Target, a bacterial plasmid stabilization protein: MIISYSKTFEKKFSRYDKKLQEKIFQAIQNLPDGDVKKLTGNDIPPIYRMRVSKYRILFHMNEEEIKILKVDSRGDVYK

Starting binder, a nanobody (VHH): QWQLVESGGGLVQAGGSLRLSCTASGFTDPPRWMGWYRQTAGNEREWVAFILSGGTTFYADSVKGRFTISRDNAKNTVYLQMNSLKPEDTAVYYCAAVAPSGDIYRQYWGQGTPVTVSS

Here is the predicted structure of the unmutated complex.
């Protein structure tokens, strides 16, 4: 499984405090396990959302790779 | 072109210590994050510890207080000091680096170094 991170995610992630960074990083490492939901839409590859406390992590996933797209403290990433 | 070269693995008795090293070379930009994963037979690879470019460190709960990750930026080398080793720490340990690749950060893997902890 290949993991990659968008620059958008990295910029946001780097500003969080250590405890939050650890929680988010641990959750990413447990993917695809966790509070994961596939978002509806026409995206290729499909977009998924993982909840971590009050935060949401959006990512692409297929059999070969996971690409972390963004993280947001707001729950309204389902548009 | 890029390389992650691991060393320091081997056999050790429970309660003992080992120090793993990993040197990164051939990356256009220095890796931002470096760390370690491990894998036991029949299981998925699990993260162990990571260190960010600014020196912030993260550890899996199973190793907190026993393992210490550190980084020598001048040598592009990450170290994992493993103390109070237990038989359940037996695994192949993989160096990992997260480095720029085009418009993303990609995670790269070393070839692994085996660690066996005997009781």
């Amino acid at each position: 499984m290949i993991i990659s991170y968008s620059k958008t995610f990295e910029k946001k992630f780097s500003r969080y405090d250590k405890k939050l960074q650890e929680k988010i990083f641990q959750a990413i490492q447990n993917l695809p396990d966790g509070d994961v939901k596939k978002l509806t839409g026409n995206d290729i590859p499909p977009i998924y959302r993982m909840r971590v406390s009050k935060y949401r992590i959006l990512f692409h996933m297929n059999e070969e790779e996971i690409k972390i797209l963004k993280v947001d403290s707001r729950g309204d990433v389902y548009k | 072109q890029w390389q992650l070269v691991e060393s320091g693995g081997g056999l050790v008795q429970a309660g003992g210590s080992l120090r793993l090293s990993c040197t990164a070379s051939g990356f256009t930009d220095p890796p931002r994050w470096m760390g370690w994963y491990r894998q036991t037979a029949g299981n998925e690879r699990e993260w162990v510890a990571f260190i960010l470019s600014g020196g912030t460190t993260f550890y899996a709960d199973s190793v907190k207080g026993r393992f210490t990750i550190s980084r020598d930026n001048a040598k592009n080398t990450v170290y994992l000091q493993m103390n109070s080793l237990k038989p359940e720490d037996t695994a192949v340990y993989y160096c990992a680096a997260v480095a720029p690749s085009g418009d993303i950060y990609r995670q790269y893997w070393g070839q692994g170094t085996p660690v066996t902890v005997s009781s």

The site combines the target's strand at Ile2 to Tyr5, and nearby Lys67, with a helical surface running from Lys7 to Gln29. Target Tyr5, Phe13 and Phe25 form an aromatic patch, flanked by the charges of Lys7, Glu10, Lys18 and Glu22. The starting binder covers the patch with Trp33, Trp47, Phe50 and Val98, while its CDR3 backbone pairs with the strand.

Numbering is sequential along each chain and follows no antibody scheme. All structures and binding effects here are computed predictions, and none has been measured.

## Design 1: R32H, T57D, F58Y

If R32H, T57D and F58Y go ahead, the starting binder is predicted to remain far the better of the two. Binder His32 and Tyr58 add hydrogen bonds to target Glu10 and Gln21, and Asp57 forms a salt bridge with target Lys18, but binder Gly102 loses its backbone hydrogen bond to target Lys7. These mostly favorable-looking changes do not explain so large a loss.

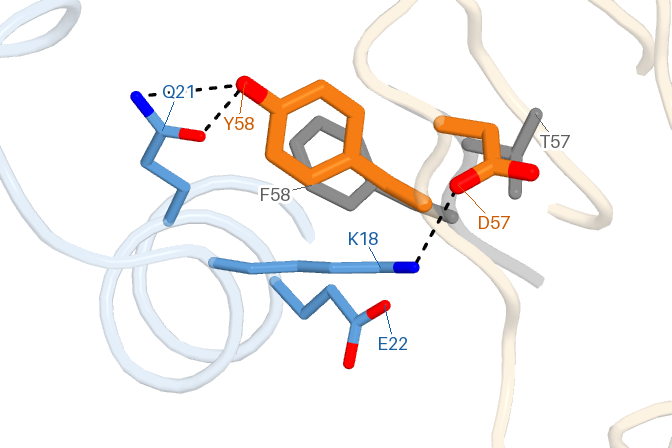
F58Y and T57D near target Lys18, Gln21 and Glu22, with old side chains gray, new ones orange and target residues blue. Only one of the repeated predictions is pictured each time, with dashes for its possible hydrogen bonds; the text goes by what most predictions agree on, which may be fewer bonds.

## Design 2: F58E, V98N, I104V

Under evaluation are F58E, V98N and I104V, and the result is modelled as a far looser binder than the start. Originally, binder Phe58 rests against target Gln21 and Glu22, Val98 covers target Tyr5, and Ile104 only grazes the strand. The mutant cannot be placed reliably, so its contacts are unknown. An acid beside target Glu22 and a polar group on the aromatic patch are both plausible liabilities.

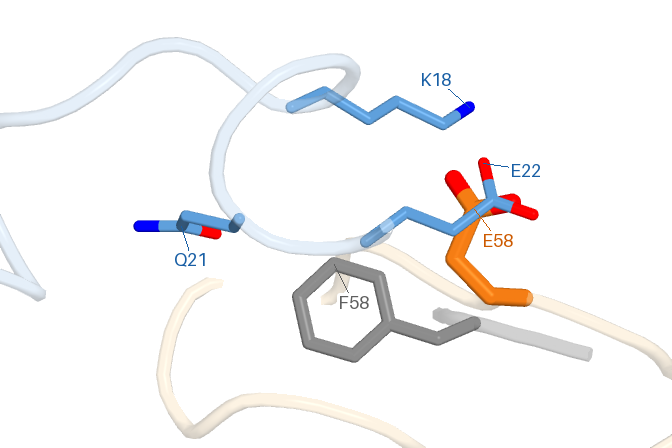
F58E with target Lys18, Gln21 and Glu22.

## Design 3: R32D

R32D is worth a look, because it is predicted to impair binding severely. In CDR1, an arginine that just reaches target Glu10 becomes an acid close to that same negative charge, so repulsion is the likely cause. Farther away, binder Lys64 loses its salt bridge with target Glu22. The starting binder remains the current lead.

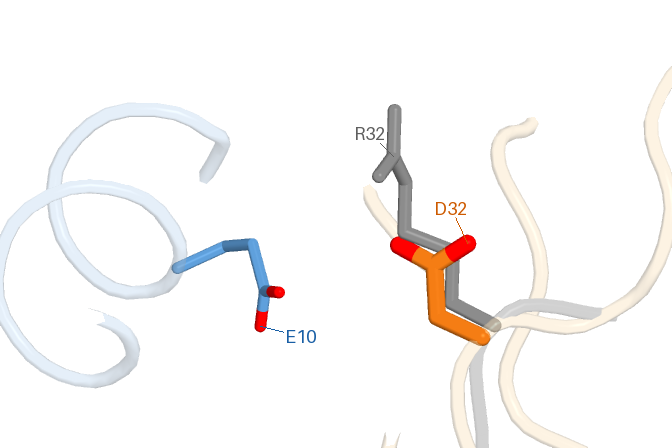
R32D with target Glu10.

## Design 4: P100D

Next is P100D, and the predicted call is enhanced binding. Binder Pro100 in CDR3 has no lasting contact with the target, whereas Asp100 forms a salt bridge with target Lys7. Binder Arg32 also settles against target Glu10, and Ile104 against target Ser4 and Tyr5. The gain probably reflects charge pairing, perhaps helped by freeing the loop from proline. This design becomes the current lead.

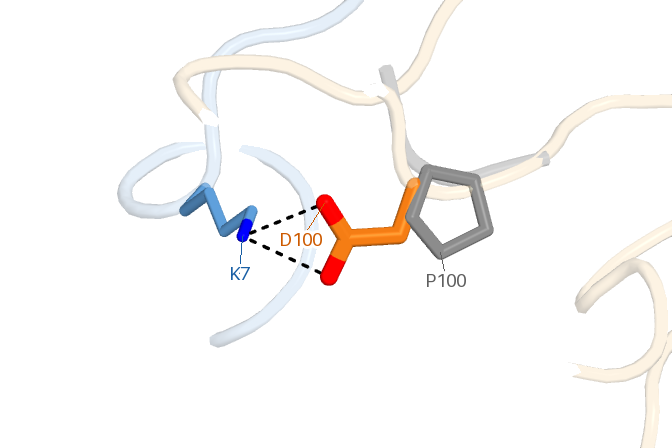
P100D with target Lys7.

## Design 5: R32H, W33I, Y105R

Given R32H, W33I and Y105R, predicted binding drops steeply. In the current lead, Arg32 pairs with target Glu10, Trp33 spans the aromatic patch, and Tyr105 lies against target Lys7 and Glu10. No dependable bound arrangement emerges for the mutant. Losing the broad tryptophan ring could be costly, but its effect cannot be separated from the others.

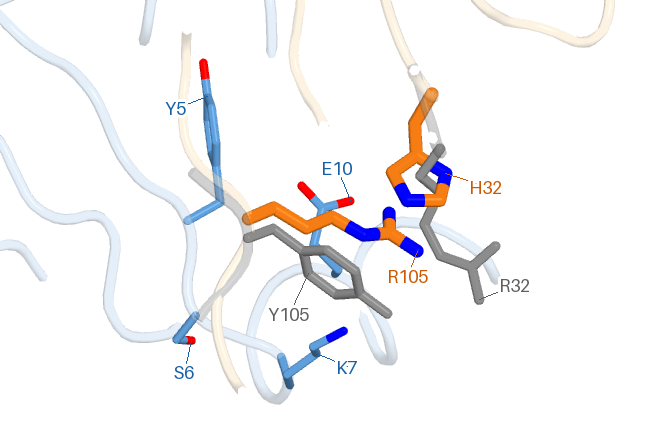
Y105R and R32H with target Tyr5, Ser6, Lys7 and Glu10.

## Design 6: T28P

If T28P goes ahead, the current lead is expected to be roughly matched. Neither threonine nor proline at this CDR1 position keeps a contact with the target, which probably explains the tolerance. The mutation is not carried forward.

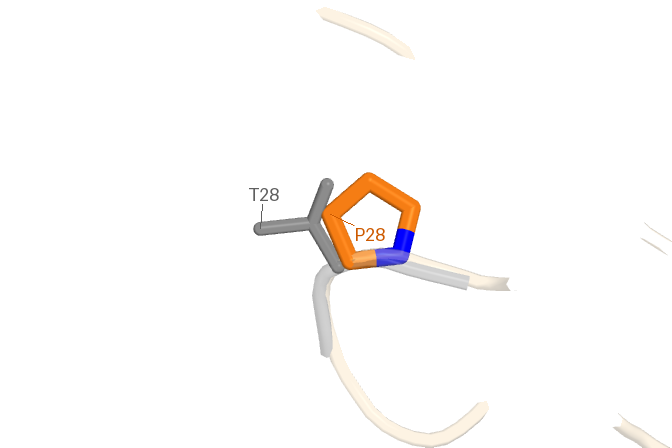
T28P, with no target residue close enough to be drawn.

## Design 7: F58S

The mutation under review is F58S, and the result is modelled to bind about as tightly as the current lead. Binder Phe58 in CDR2 contacts target Phe13, Gln21, Glu22 and Phe25, while serine hardly reaches the surface. Its neighbors may compensate: binder Leu52 moves against target Phe13 and Phe25, and Thr56 hydrogen-bonds to target Gln21. The ring appears dispensable, though serine is not adopted.

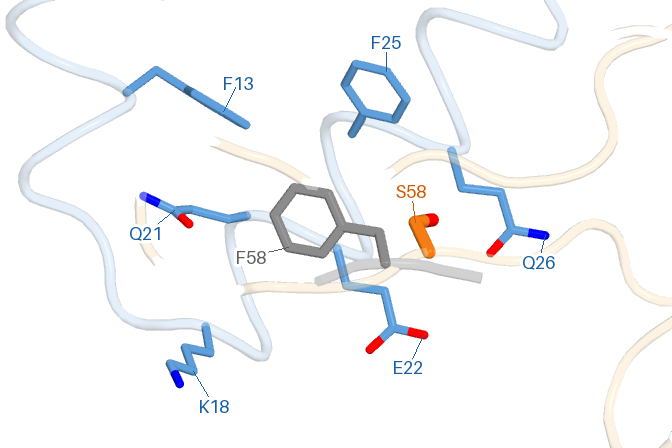
F58S with target Phe13, Lys18, Gln21, Glu22, Phe25 and Gln26.

## Design 8: T57R, G102W, I104H

T57R, G102W and I104H merit a look, because together they greatly impair predicted binding. Binder Trp102 keeps the backbone bond to target Lys7, but His104 lacks isoleucine's contact with target Tyr5, and binder Phe58 leaves target Phe13. Arg57, like threonine, only skims target Lys18. Poorer nonpolar packing may contribute, although no single mutation can be blamed.

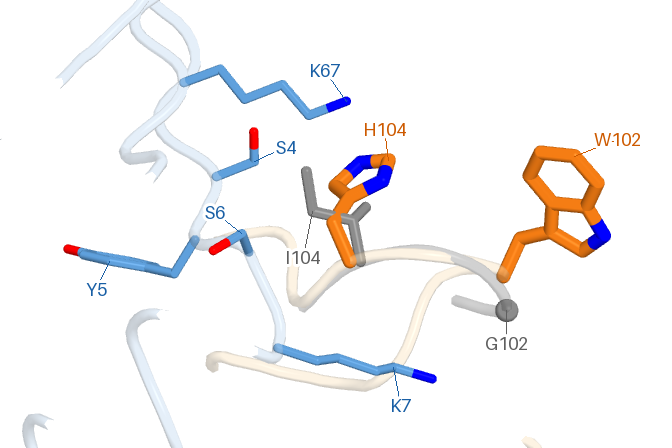
I104H and G102W with target Ser4, Tyr5, Ser6, Lys7 and Lys67.

## Design 9: R32N

For R32N, the predicted call is reduced binding. Binder Arg32 both lies against target Glu10 and forms a salt bridge with it, whereas asparagine offers only a hydrogen bond. Together with the larger loss from R32D, this suggests that the position prefers a positive charge to a neutral group, and an acid least of all.

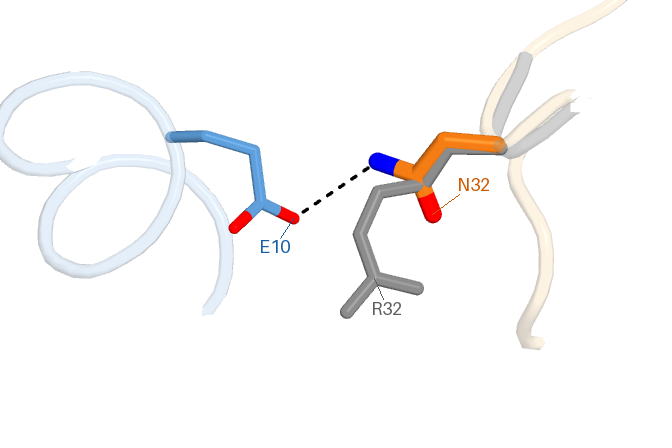
R32N with target Glu10.

## Design 10: W33H, L52Y, Y105L

With W33H, L52Y and Y105L, computed binding falls sharply. Binder His33 hydrogen-bonds to target Glu10 but gives up tryptophan's coverage of Tyr5, Phe13 and Phe25. Binder Tyr52 reaches target Phe13, and Leu105 preserves the backbone pairing with target Tyr5. Uncovering the aromatic patch is a plausible cause, but this design does not isolate it.

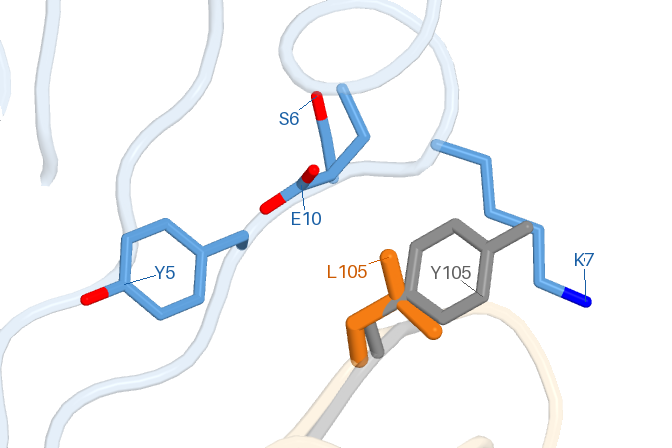
Y105L with target Tyr5, Ser6, Lys7 and Glu10.

## Design 11: D29Y, S101R, Q107T

If D29Y, S101R and Q107T go ahead, the current lead is predicted to be outperformed. Binder Thr107 keeps the backbone pairing with target Ile3 and trades glutamine's packing for a side-chain hydrogen bond to that residue's backbone. Binder Trp109 gains contact with target Ile2, while Arg32 packs less closely with target Glu10 and Gly102 loses its bond to target Lys7.

Threonine suits strands, which may help here. Binder positions 29 and 101 have no stable target contact before or after, yet indirect effects cannot be excluded. All three mutations pass into the new lead.

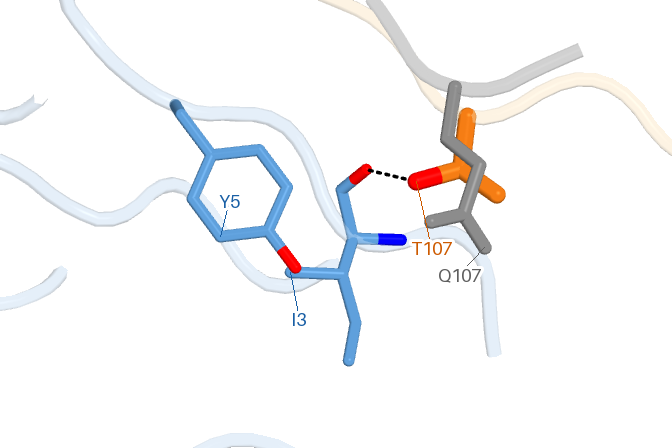
Q107T with target Ile3 and Tyr5.

## Design 12: Y105R

Here Y105R is evaluated alone, and the result is a looser predicted binder than the current lead. Binder Arg105 retains tyrosine's contacts and adds a salt bridge with target Glu10, but it also brings positive charge close to target Lys7. Binder Ile104 loses contact with target Tyr5. The repulsion and lost packing seem to outweigh the new bridge.

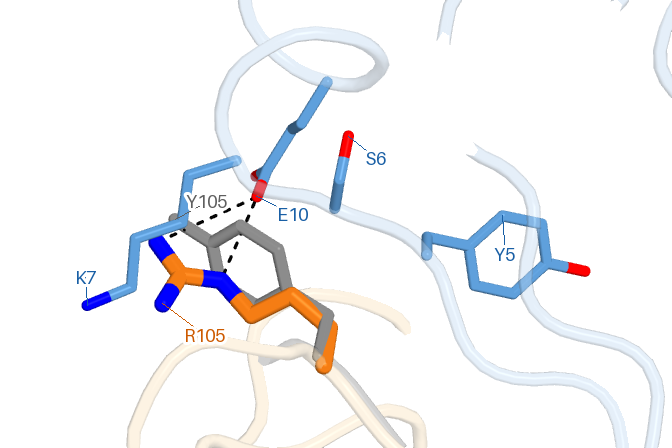
Y105R with target Tyr5, Ser6, Lys7 and Glu10.

## Design 13: F58L

F58L deserves a look, because it improves predicted binding. Leucine covers target Gln21, Glu22 and Phe25, just as phenylalanine does. Beside it, binder Thr57 gains a hydrogen bond to target Lys18, and the Tyr59 backbone gains one to target Glu22. A smaller hydrophobic side chain may let CDR2 sit closer while keeping the packing that serine gives up. F58L joins the current lead.

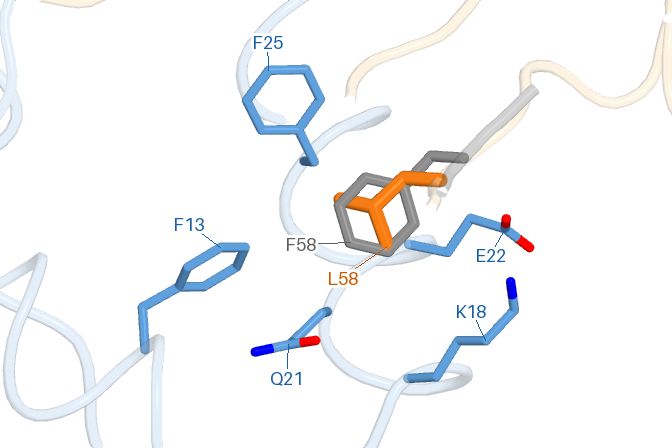
F58L with target Phe13, Lys18, Gln21, Glu22 and Phe25.

## Design 14: L52T, R106E, T107S

On L52T, R106E and T107S, the predicted call is greatly reduced binding. Binder Ser107 keeps threonine's hydrogen bonds to target Ile3, but Glu106 loses arginine's packing against target Ile2. Binder Thr52, like leucine, makes only glancing contact, and Leu58 comes off target Phe25. Weaker packing at both the strand and the helix may account for the combined loss.

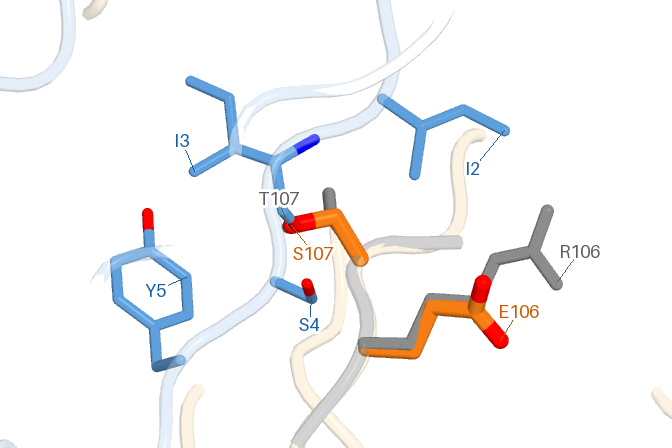
T107S and R106E with target Ile2, Ile3, Ser4 and Tyr5.

## Design 15: R106T

Given R106T, modelled binding stays about level. This CDR3 position exchanges packing against target Ile2 for a hydrogen bond to target Ser4, while binder Arg101 comes near the like charge of target Lys67. Arginine is apparently not essential at 106, but the current lead keeps it.

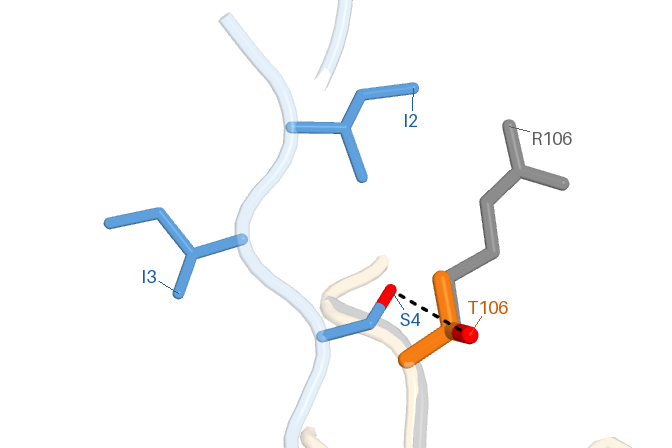
R106T with target Ile2, Ile3 and Ser4.

## Design 16: T57K

If T57K is made, the result is expected to bind about as well as the current lead. Binder Thr57 hydrogen-bonds to target Lys18 through both backbone and side chain, whereas lysine merely brushes target Lys18 and Glu22. Those bonds may be worth little, as is common where water competes for them. Threonine stays.

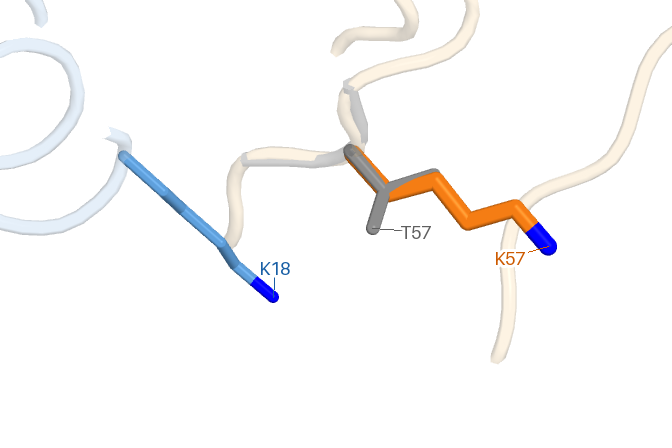
T57K with target Lys18.

## Design 17: Y105L

Now Y105L is evaluated alone, and it gives about as tight a predicted binder as the current lead. Leucine keeps the backbone bond to target Tyr5 and the packing against Lys7 and Glu10, although binder Ile104 slips off target Tyr5. The aromatic ring thus seems optional, which points toward W33H or L52Y as the trouble in design 10. The lead is unchanged.

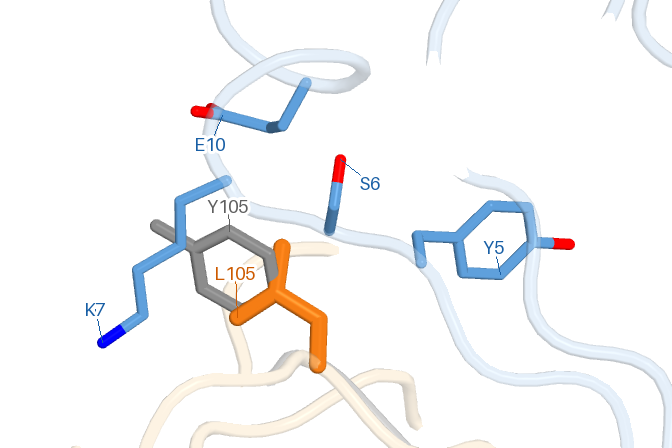
Y105L with target Tyr5, Ser6, Lys7 and Glu10.

## Design 18: L52Y

L52Y is worth examining, because it is predicted to impair binding severely. Where binder Leu52 only grazes target Phe13 and Gln21, tyrosine presses against both and hydrogen-bonds to target Glu10. Elsewhere, framework Tyr37 and Trp47 lose their packing against target Gln29 and Phe25 respectively, and binder Thr57 loses its backbone bond to target Lys18. The larger ring may win its local contacts by shifting the rest of the binder.

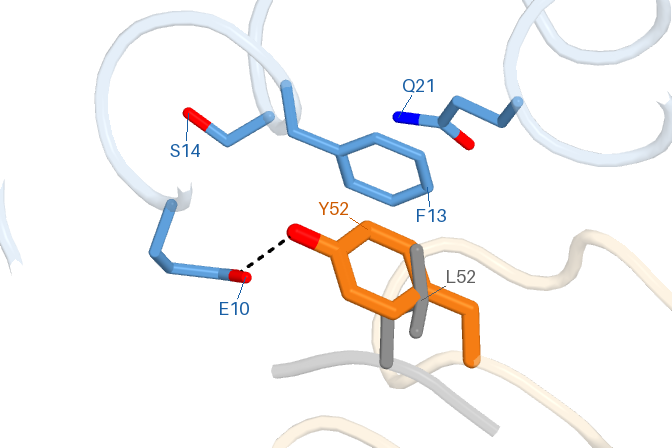
L52Y with target Glu10, Phe13, Ser14 and Gln21.

## Design 19: T57E, Y105T, T107D

With T57E, Y105T and T107D, predicted binding drops far below that of the current lead. The backbone bonds at all three positions survive, but binder Glu57 loses the side-chain bond to target Lys18, and Thr105 leaves target Lys7 while gaining a hydrogen bond to Glu10. Binder Ile104 also lifts away from target Ser4, Tyr5 and Lys67. Backbone pairing seems insufficient without the surrounding packing, though the responsible mutation is unclear.

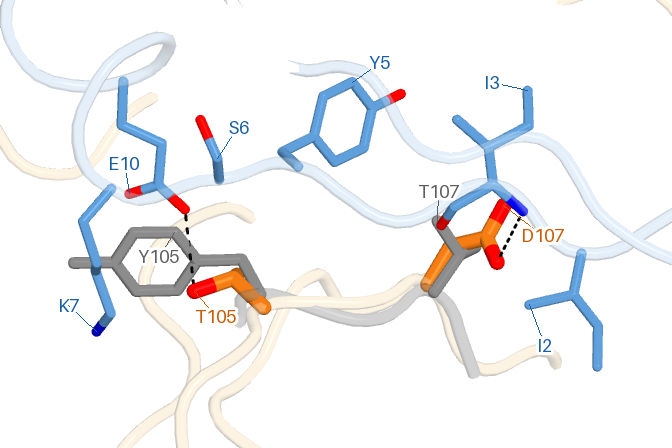
Y105T and T107D with target Ile2, Ile3, Tyr5, Ser6, Lys7 and Glu10.

## The final lead

The best overall is design 13, which carries D29Y, F58L, P100D, S101R and Q107T. It is predicted to bind far better than the start, and its interface is modelled with confidence.

Final sequence: QWQLVESGGGLVQAGGSLRLSCTASGFTYPPRWMGWYRQTAGNEREWVAFILSGGTTLYADSVKGRFTISRDNAKNTVYLQMNSLKPEDTAVYYCAAVADRGDIYRTYWGQGTPVTVSS

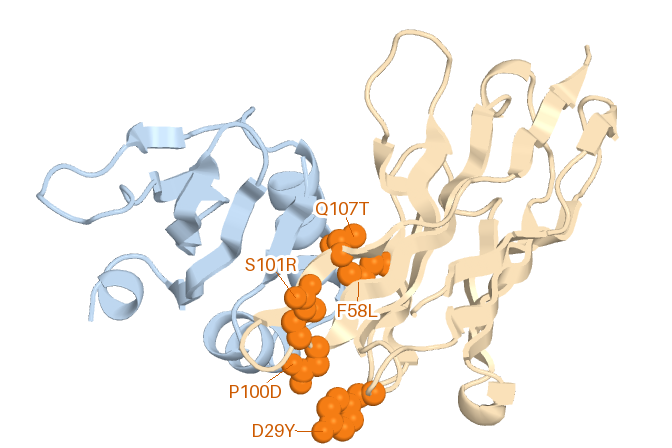
The whole final complex, with the target pale blue, the binder pale orange and side chains that differ from the start as orange spheres.

## What this target wants

The predictions favor a hydrophobic cover over target Tyr5, Phe13 and Phe25, supplied by binder Trp33, Trp47, Phe50 and Val98, although none of these is tested alone. Beside it, leucine does best among the residues tried at binder position 58. They also favor matched charges, with binder Arg32 facing target Glu10 and Asp100 facing target Lys7.

Along the strand, the favored designs pair the backbone of binder positions 105 and 107 with target Tyr5 and Ile3, supported by nonpolar Ile104. Tyrosine or leucine serves at 105, and threonine fits at 107, though its benefit is seen only in combination. Binder positions 28, 57 and 106 each tolerate the single mutation tried.

The predictions argue against an acid or asparagine at binder position 32, arginine at 105 and a bulky tyrosine at 52. A new hydrogen bond or salt bridge is best avoided when it also puts like charges together or displaces packing on the aromatic patch.